Side-chain replacements in a nanobody against a DNA methyltransferase-family protein

The target is a bacterial methylated-DNA-[protein]-cysteine S-methyltransferase DNA binding domain-containing protein: MQPFTERVVAIIQSIPAGKVMTYGQIAAMAGSPRGARQVVRILHAMSGKYGLPWHRVVNAKGEIAIGNEGGELQRAFLQAEGVEAGAGGRIDLQLYQL

The starting binder is a 123-residue nanobody: QLQLVESGGGLVQPGGSLRLSCEASGFLVSITTTGWYRQAPGKQRELVAFIMNSGIIVYADSVKGRFTISRDNAKNTVYLQMNSLRPEDTAIYYCAKLRMTPEGDSRRYSFYWGKGTPVTVSS

The two are predicted to dock like this:
């Protein structure tokens, strides 16, 4: 596994229940501040293998897609951990971002 | 080719039990997020229960304590044990596998769906 990928996986695995991180935040912590798209790809590729808490990773706006079953599932997993989305389906990053 | 084949539905009296099975092919349940949605007549499809490959589980509030999701990785199968069934549990139950697609610096979610297995809870 490439060193950046290892760092991304480790950072995502470390996100505790009740908190979220953004793709850009993870990329910066892993050493590549412009690597948000690569974090998305790593999360897609590695979530199965490493059992990653993918539901705790959100975009820079804190958005969860509202109005489709997939986004509702992510919200359901987060709500079970005490992370509430606002009326617009947006996670309050001031409150929940690690 | 991805397939999700549900079984175990039927007619049951209130207070009864059913066990639904979802046999997967074309992917491993051990490395995916798989679970159950249901759709009652005249209603939108709603979440029932899902299990992540990590073992993290979510239930809809309406079924918590009565339904149990589990999986058998060797049989590549996800189960839904439904106890204390009520008439409002009447629905077509769909097995679903989460599909995530990268989209720029974000993600889009969708599902691969099974064909559904009907459950009727009636006296």
């Amino acid at each position: 596994m490439q060193p950046f990928t290892e760092r991304v996986v480790a950072i995502i695995q470390s996100i505790p229940a009740g908190k979220v991180m953004t793709y850009g935040q993870i990329a910066a912590m892993a050493g590549s501040p412009r690597g948000a798209r690569q974090v998305v790809r790593i999360l897609h590729a590695m979530s199965g293998k490493y059992g990653l808490p993918w539901h705790r990773v959100v975009n820079a706006k804190g958005e969860i897609a509202i109005g489709n079953e997939g986004g509702e599932l992510q919200r359901a997993f987060l709500q079970a951990e005490g992370v509430e989305a606002g009326a617009g389906g947006r996670i309050d990053l001031q409150l929940y971002q690690l | 080719q991805l397939q999700l084949v549900e079984s175990g539905g039927g007619l049951v009296q209130p207070g009864g039990s059913l066990r639904l099975s979802c046999e997967a092919s074309g992917f491993l349940v051990s490395i995916t997020t798989t679970g159950w949605y249901r759709q009652a007549p005249g209603k939108q499809r709603e979440l029932v229960a899902f299990i992540m490959n990590s073992g993290i589980i979510v239930y809809a509030d309406s079924v918590k304590g009565r339904f149990t999701i589990s999986r058998d990785n060797a049989k590549n199968t996800v189960y839904l044990q439904m106890n204390s069934l009520r008439p409002e549990d009447t629905a077509i139950y769909y097995c679903a596998k989460l599909r995530m697609t990268p989209e720029g610096d974000s993600r889009r979610y969708s599902f691969y769906w099974g064909k559904g297995t009907p459950v009727t809870v009636s006296s």

The site is mostly helical. The target's Trp54, Leu73 and Phe77 form a hydrophobic patch, with Ser47 and Gly48 along one edge and Glu69 and Gly70 along another. The binder's CDR3 loop also reaches target Tyr23, Val40, Leu43 and His44. Numbering is sequential along each chain and follows no antibody scheme. Every structure and outcome here is computed rather than measured. Each candidate makes one replacement in the working design, the best binder so far.

Leu98Met changes a CDR3 leucine that rests against target Trp54 and Leu73. Judged against the working design, it confers essentially no change in predicted binding and is not kept. Methionine touches Trp54 but not Leu73, which suggests that the latter contact is dispensable here.

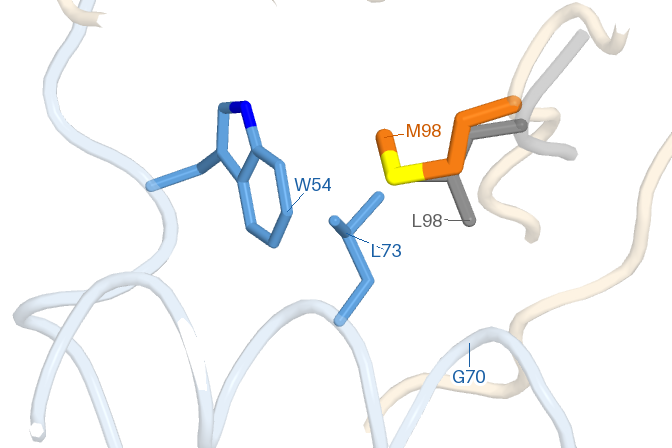
Leu98Met is shown with the old side chain gray, the new one orange, and target Trp54, Gly70 and Leu73 blue. These views use one predicted model apiece and draw its polar contacts as dashes; some don't hold up in repeat predictions, and the text doesn't count them.

Phe50Arg replaces a CDR2 ring lying against target Leu73 and Phe77. This variant loses a great deal of predicted affinity. It cannot be placed reliably on the target, so its contacts are unknown, but a charge is probably costly to bury in this hydrophobic patch.

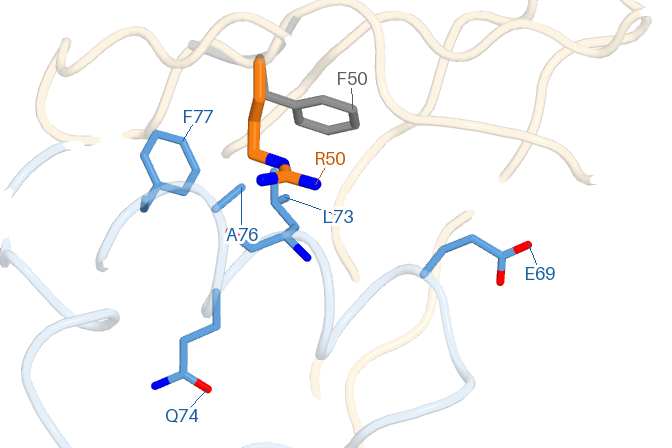
Phe50Arg is laid onto the earlier design's pose, beside target Leu73, Ala76 and Phe77.

Pro102Asn alters a CDR3 proline that meets target Val40 and His44. As a result, predicted affinity is lost. Asparagine only grazes those residues, and a new salt bridge from binder Asp105 to target Arg37 does not make up the difference. Proline may supply both nonpolar surface and a useful restraint on the loop.

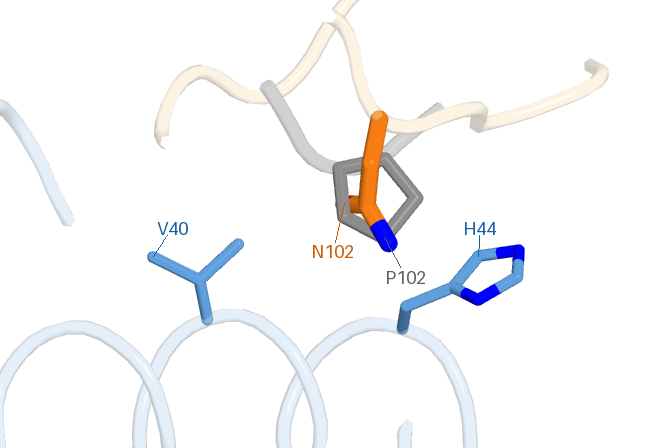
Pro102Asn is shown with target Val40 and His44.

Met52Gln changes a CDR2 residue in contact with target Trp54, His55 and Phe77. It is expected to improve binding, and it enters the working design. Glutamine stays against Trp54 and Phe77 while hydrogen bonding to His55. The likely advantage is a polar tip on a side chain of similar reach.

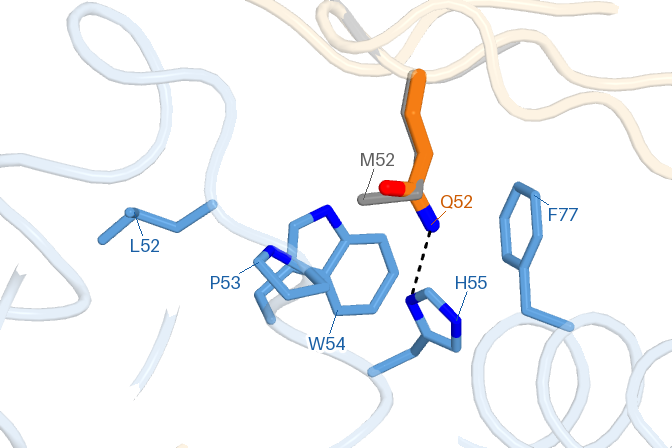
Met52Gln is shown with target Trp54, His55 and Phe77.

Phe111Ser removes a CDR3 ring that covers target Glu69, Gly70 and Leu73. The replacement weakens the modelled interaction. Serine scarcely reaches Glu69, and binder Tyr37 loses its hold on that residue, although binder Trp113 gains a hydrogen bond to it. The ring probably supports its neighbors as well as filling space.

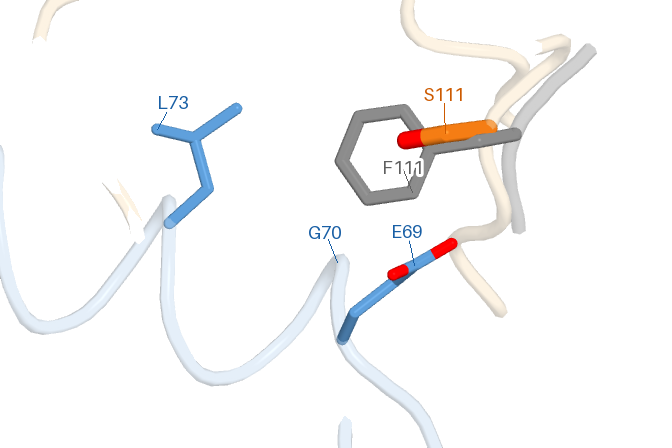
Phe111Ser is shown with target Glu69, Gly70 and Leu73.

Phe50Leu puts an aliphatic side chain in place of the ring against target Leu73 and Phe77. Incorporating it is predicted to reduce affinity sharply. As with arginine, no dependable bound arrangement emerges. Hydrophobicity alone therefore seems insufficient, and the ring's size and flat shape may be what matter.

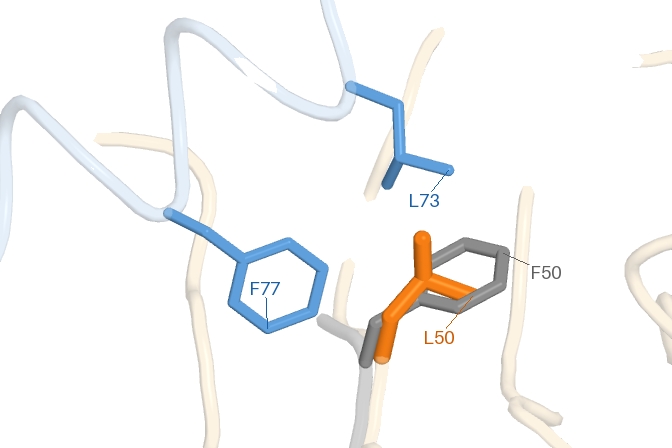
Phe50Leu is shown with target Leu73 and Phe77.

Ile31Gly removes a CDR1 side chain that touches target Gly48. Compared with the working design, it confers about the same predicted binding and is not adopted. Glycine makes only marginal contact with Gly48, so the isoleucine apparently contributes little.

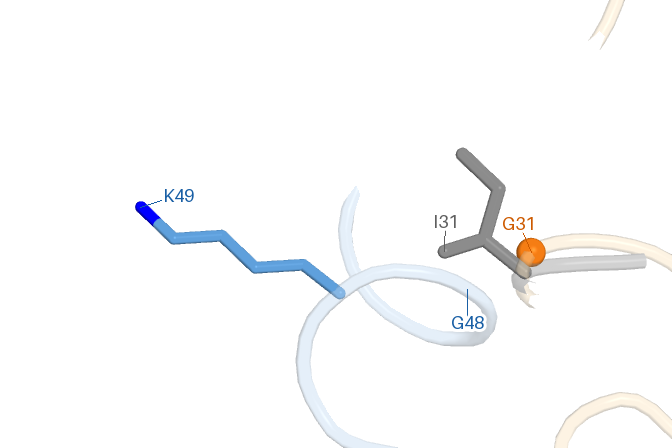
Ile31Gly is shown with target Gly48 and Lys49.

Asn53Ser shortens a CDR2 residue that hydrogen bonds to the backbone of target Ser47 and Gly48. The variant gains predicted affinity and becomes the working design. Serine preserves those bonds and settles against Gly48, perhaps because a smaller polar group fits closer to the helix. Backbone hydrogen bonds from binder Arg107 and Tyr109 to target Ile66 disappear without cancelling the gain.

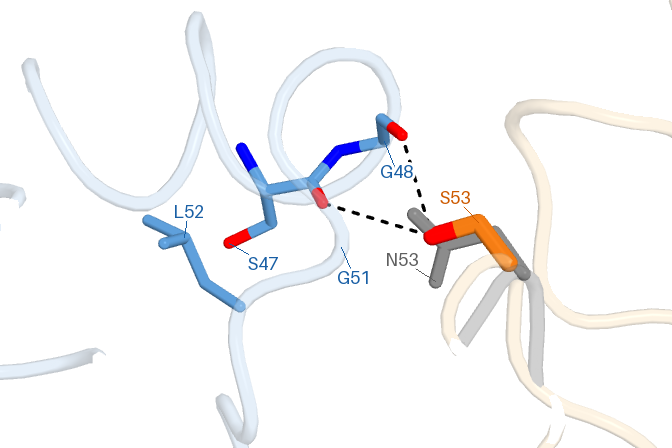
Asn53Ser is shown with target Ser47, Gly48 and Gly51.

Ser53Leu exchanges that serine, bonded to the same stretch of target backbone, for a larger nonpolar residue. As a result, much of the computed affinity is lost. Leucine touches target Ser47, Gly48 and Gly51 but forms no hydrogen bonds with them. It probably covers polar backbone groups without giving them a partner.

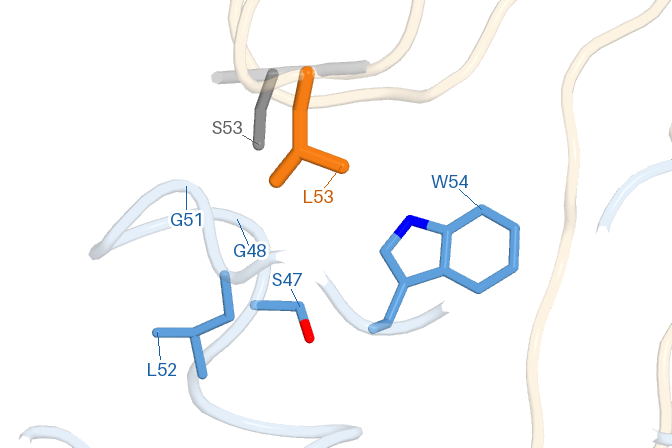
Ser53Leu is shown with target Ser47, Gly48 and Gly51.

Phe111Asn substitutes an amide for the ring over target Glu69, Gly70 and Leu73, at a position whose backbone also bonds to Glu69. It is expected to weaken binding. Asparagine, like serine, retains only a faint contact with Glu69, reinforcing the inference that small polar residues leave this surface uncovered.

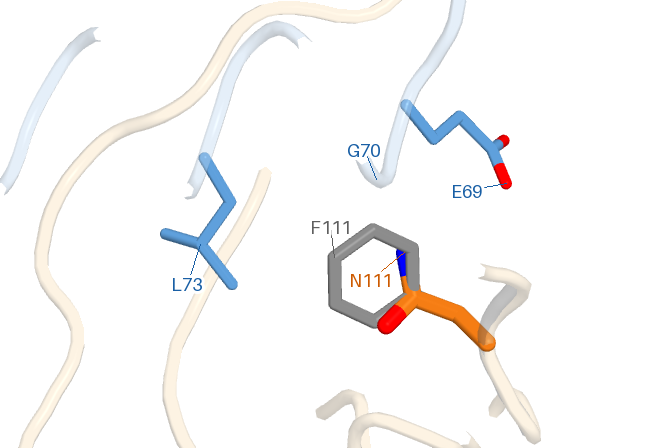
Phe111Asn is shown with target Glu69, Gly70 and Leu73.

Gln52Tyr replaces the glutamine that bonds to target His55 and lies against Trp54 and Phe77. It greatly weakens the predicted interaction. Tyrosine makes extensive contacts, including hydrogen bonds to target Leu52 and Trp54, but the His55 bond is gone, as is the bond from binder Thr33 to target Trp54. The bulky ring may disrupt a well-matched polar arrangement, though the contacts alone do not explain so large a loss.

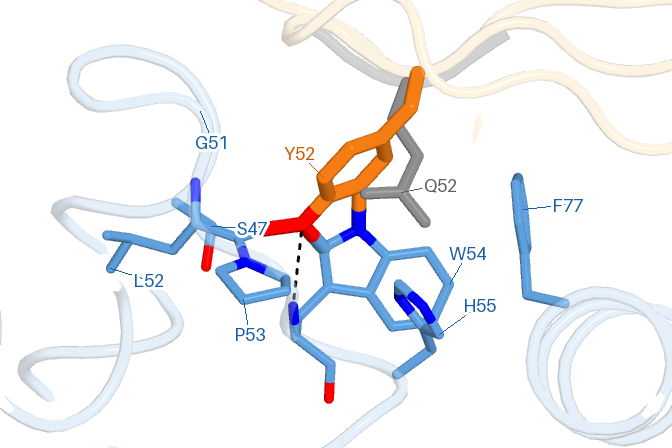
Gln52Tyr is shown with target Leu52, Pro53, Trp54, His55 and Phe77.

Arg107Leu changes a CDR3 arginine that touches target Tyr23 and Leu43 and hydrogen bonds to Tyr23 and the backbone of Trp54 and Val57. Incorporating it is predicted to boost affinity, and it is carried forward. Leucine nestles against target Val40, Leu43 and His44 while its backbone bonds to Tyr23, which binder Ser106 now also touches. Nonpolar packing may be worth more here than hydrogen bonds that require stripping water from a charged group.

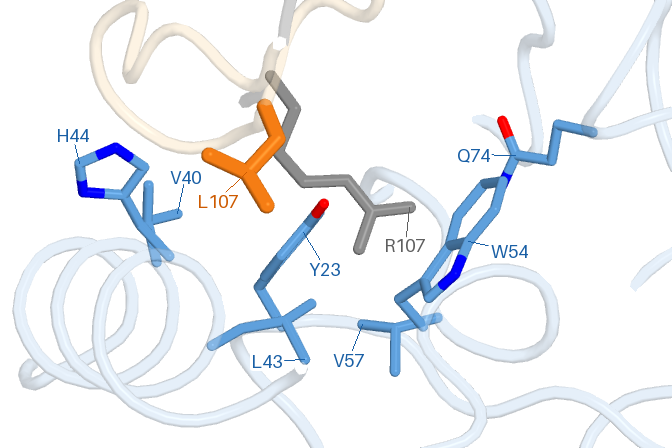
Arg107Leu is shown with target Tyr23, Val40, Leu43, His44, Trp54 and Val57.

Val58Tyr enlarges a CDR2 residue beside target Ala76 and Phe77. Judged against the working design, it confers no clear change in predicted binding, so valine stays. Tyrosine meets the same residues, and binder Gln52 gains a hydrogen bond to target Trp54. There seems to be room for a ring but little reward for one.

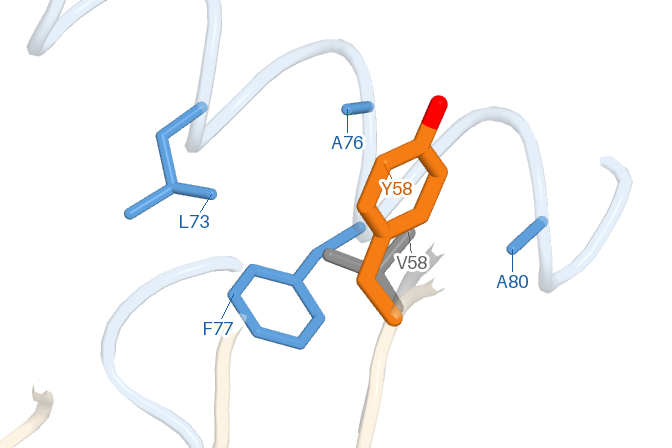
Val58Tyr is shown with target Ala76, Phe77 and Ala80.

Tyr109Asn shrinks a CDR3 residue that spans target Trp54, Gly70 and Gln74. The variant loses predicted affinity. Asparagine reaches only Gly70, and binder Ser106 and Leu107 lose their contacts with target Tyr23. The ring probably helps position the loop in addition to packing on the target.

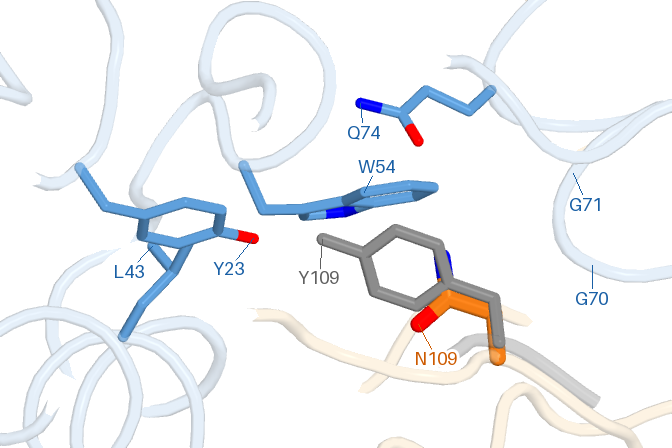
Tyr109Asn is shown with target Tyr23, Trp54, Gly70 and Gln74.

Leu98Ile moves the branch point of a side chain that now touches only target Trp54. Predicted affinity is neither gained nor lost to any clear degree, and leucine remains. Isoleucine keeps the Trp54 contact, as methionine does, suggesting tolerance for nonpolar residues of this size.

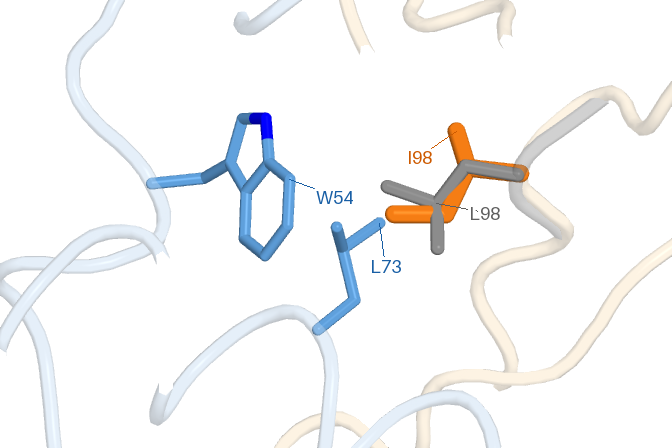
Leu98Ile is shown with target Trp54 and Leu73.

Leu107Val shortens the leucine lying against target Val40, Leu43 and His44. It is expected to leave binding about as it is, and is not kept. Valine retains the backbone bond to target Tyr23 and rests against Tyr23 and Val40, so either aliphatic residue appears to suit this surface.

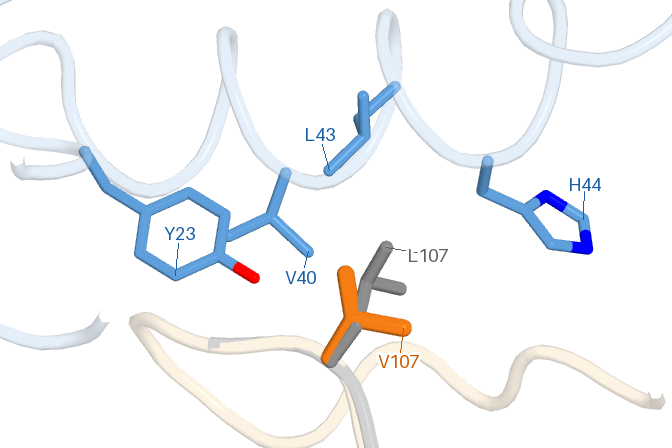
Leu107Val is shown with target Tyr23, Val40, Leu43 and His44.

The best design carries Met52Gln/Asn53Ser/Arg107Leu, has a confidently modelled interface, and is predicted to bind far better than the start: QLQLVESGGGLVQPGGSLRLSCEASGFLVSITTTGWYRQAPGKQRELVAFIQSSGIIVYADSVKGRFTISRDNAKNTVYLQMNSLRPEDTAIYYCAKLRMTPEGDSLRYSFYWGKGTPVTVSS

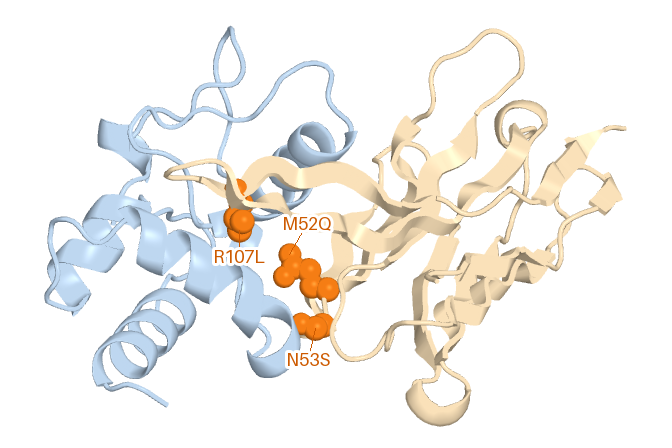
The final complex is shown with the target pale blue, the binder pale orange, and the Met52Gln/Asn53Ser/Arg107Leu side chains as orange spheres.

The predictions favor a binder that covers the target's Trp54, Leu73 and Phe77 with aromatic rings, supplied by Phe50, Tyr109 and Phe111. Beside that patch they favor well-fitted polar groups: glutamine at binder position 52 for target His55, and serine at 53 for the target backbone around Gly48. Along the target helix bearing Val40 and His44, they favor proline at binder position 102 and leucine or valine at 107. Binder positions 31, 58 and 98 tolerate the replacements tried. The changes to avoid, by these predictions, are above all removing the ring at 50 or adding bulky residues at 52 or 53, followed by placing small polar residues at 102, 109 or 111.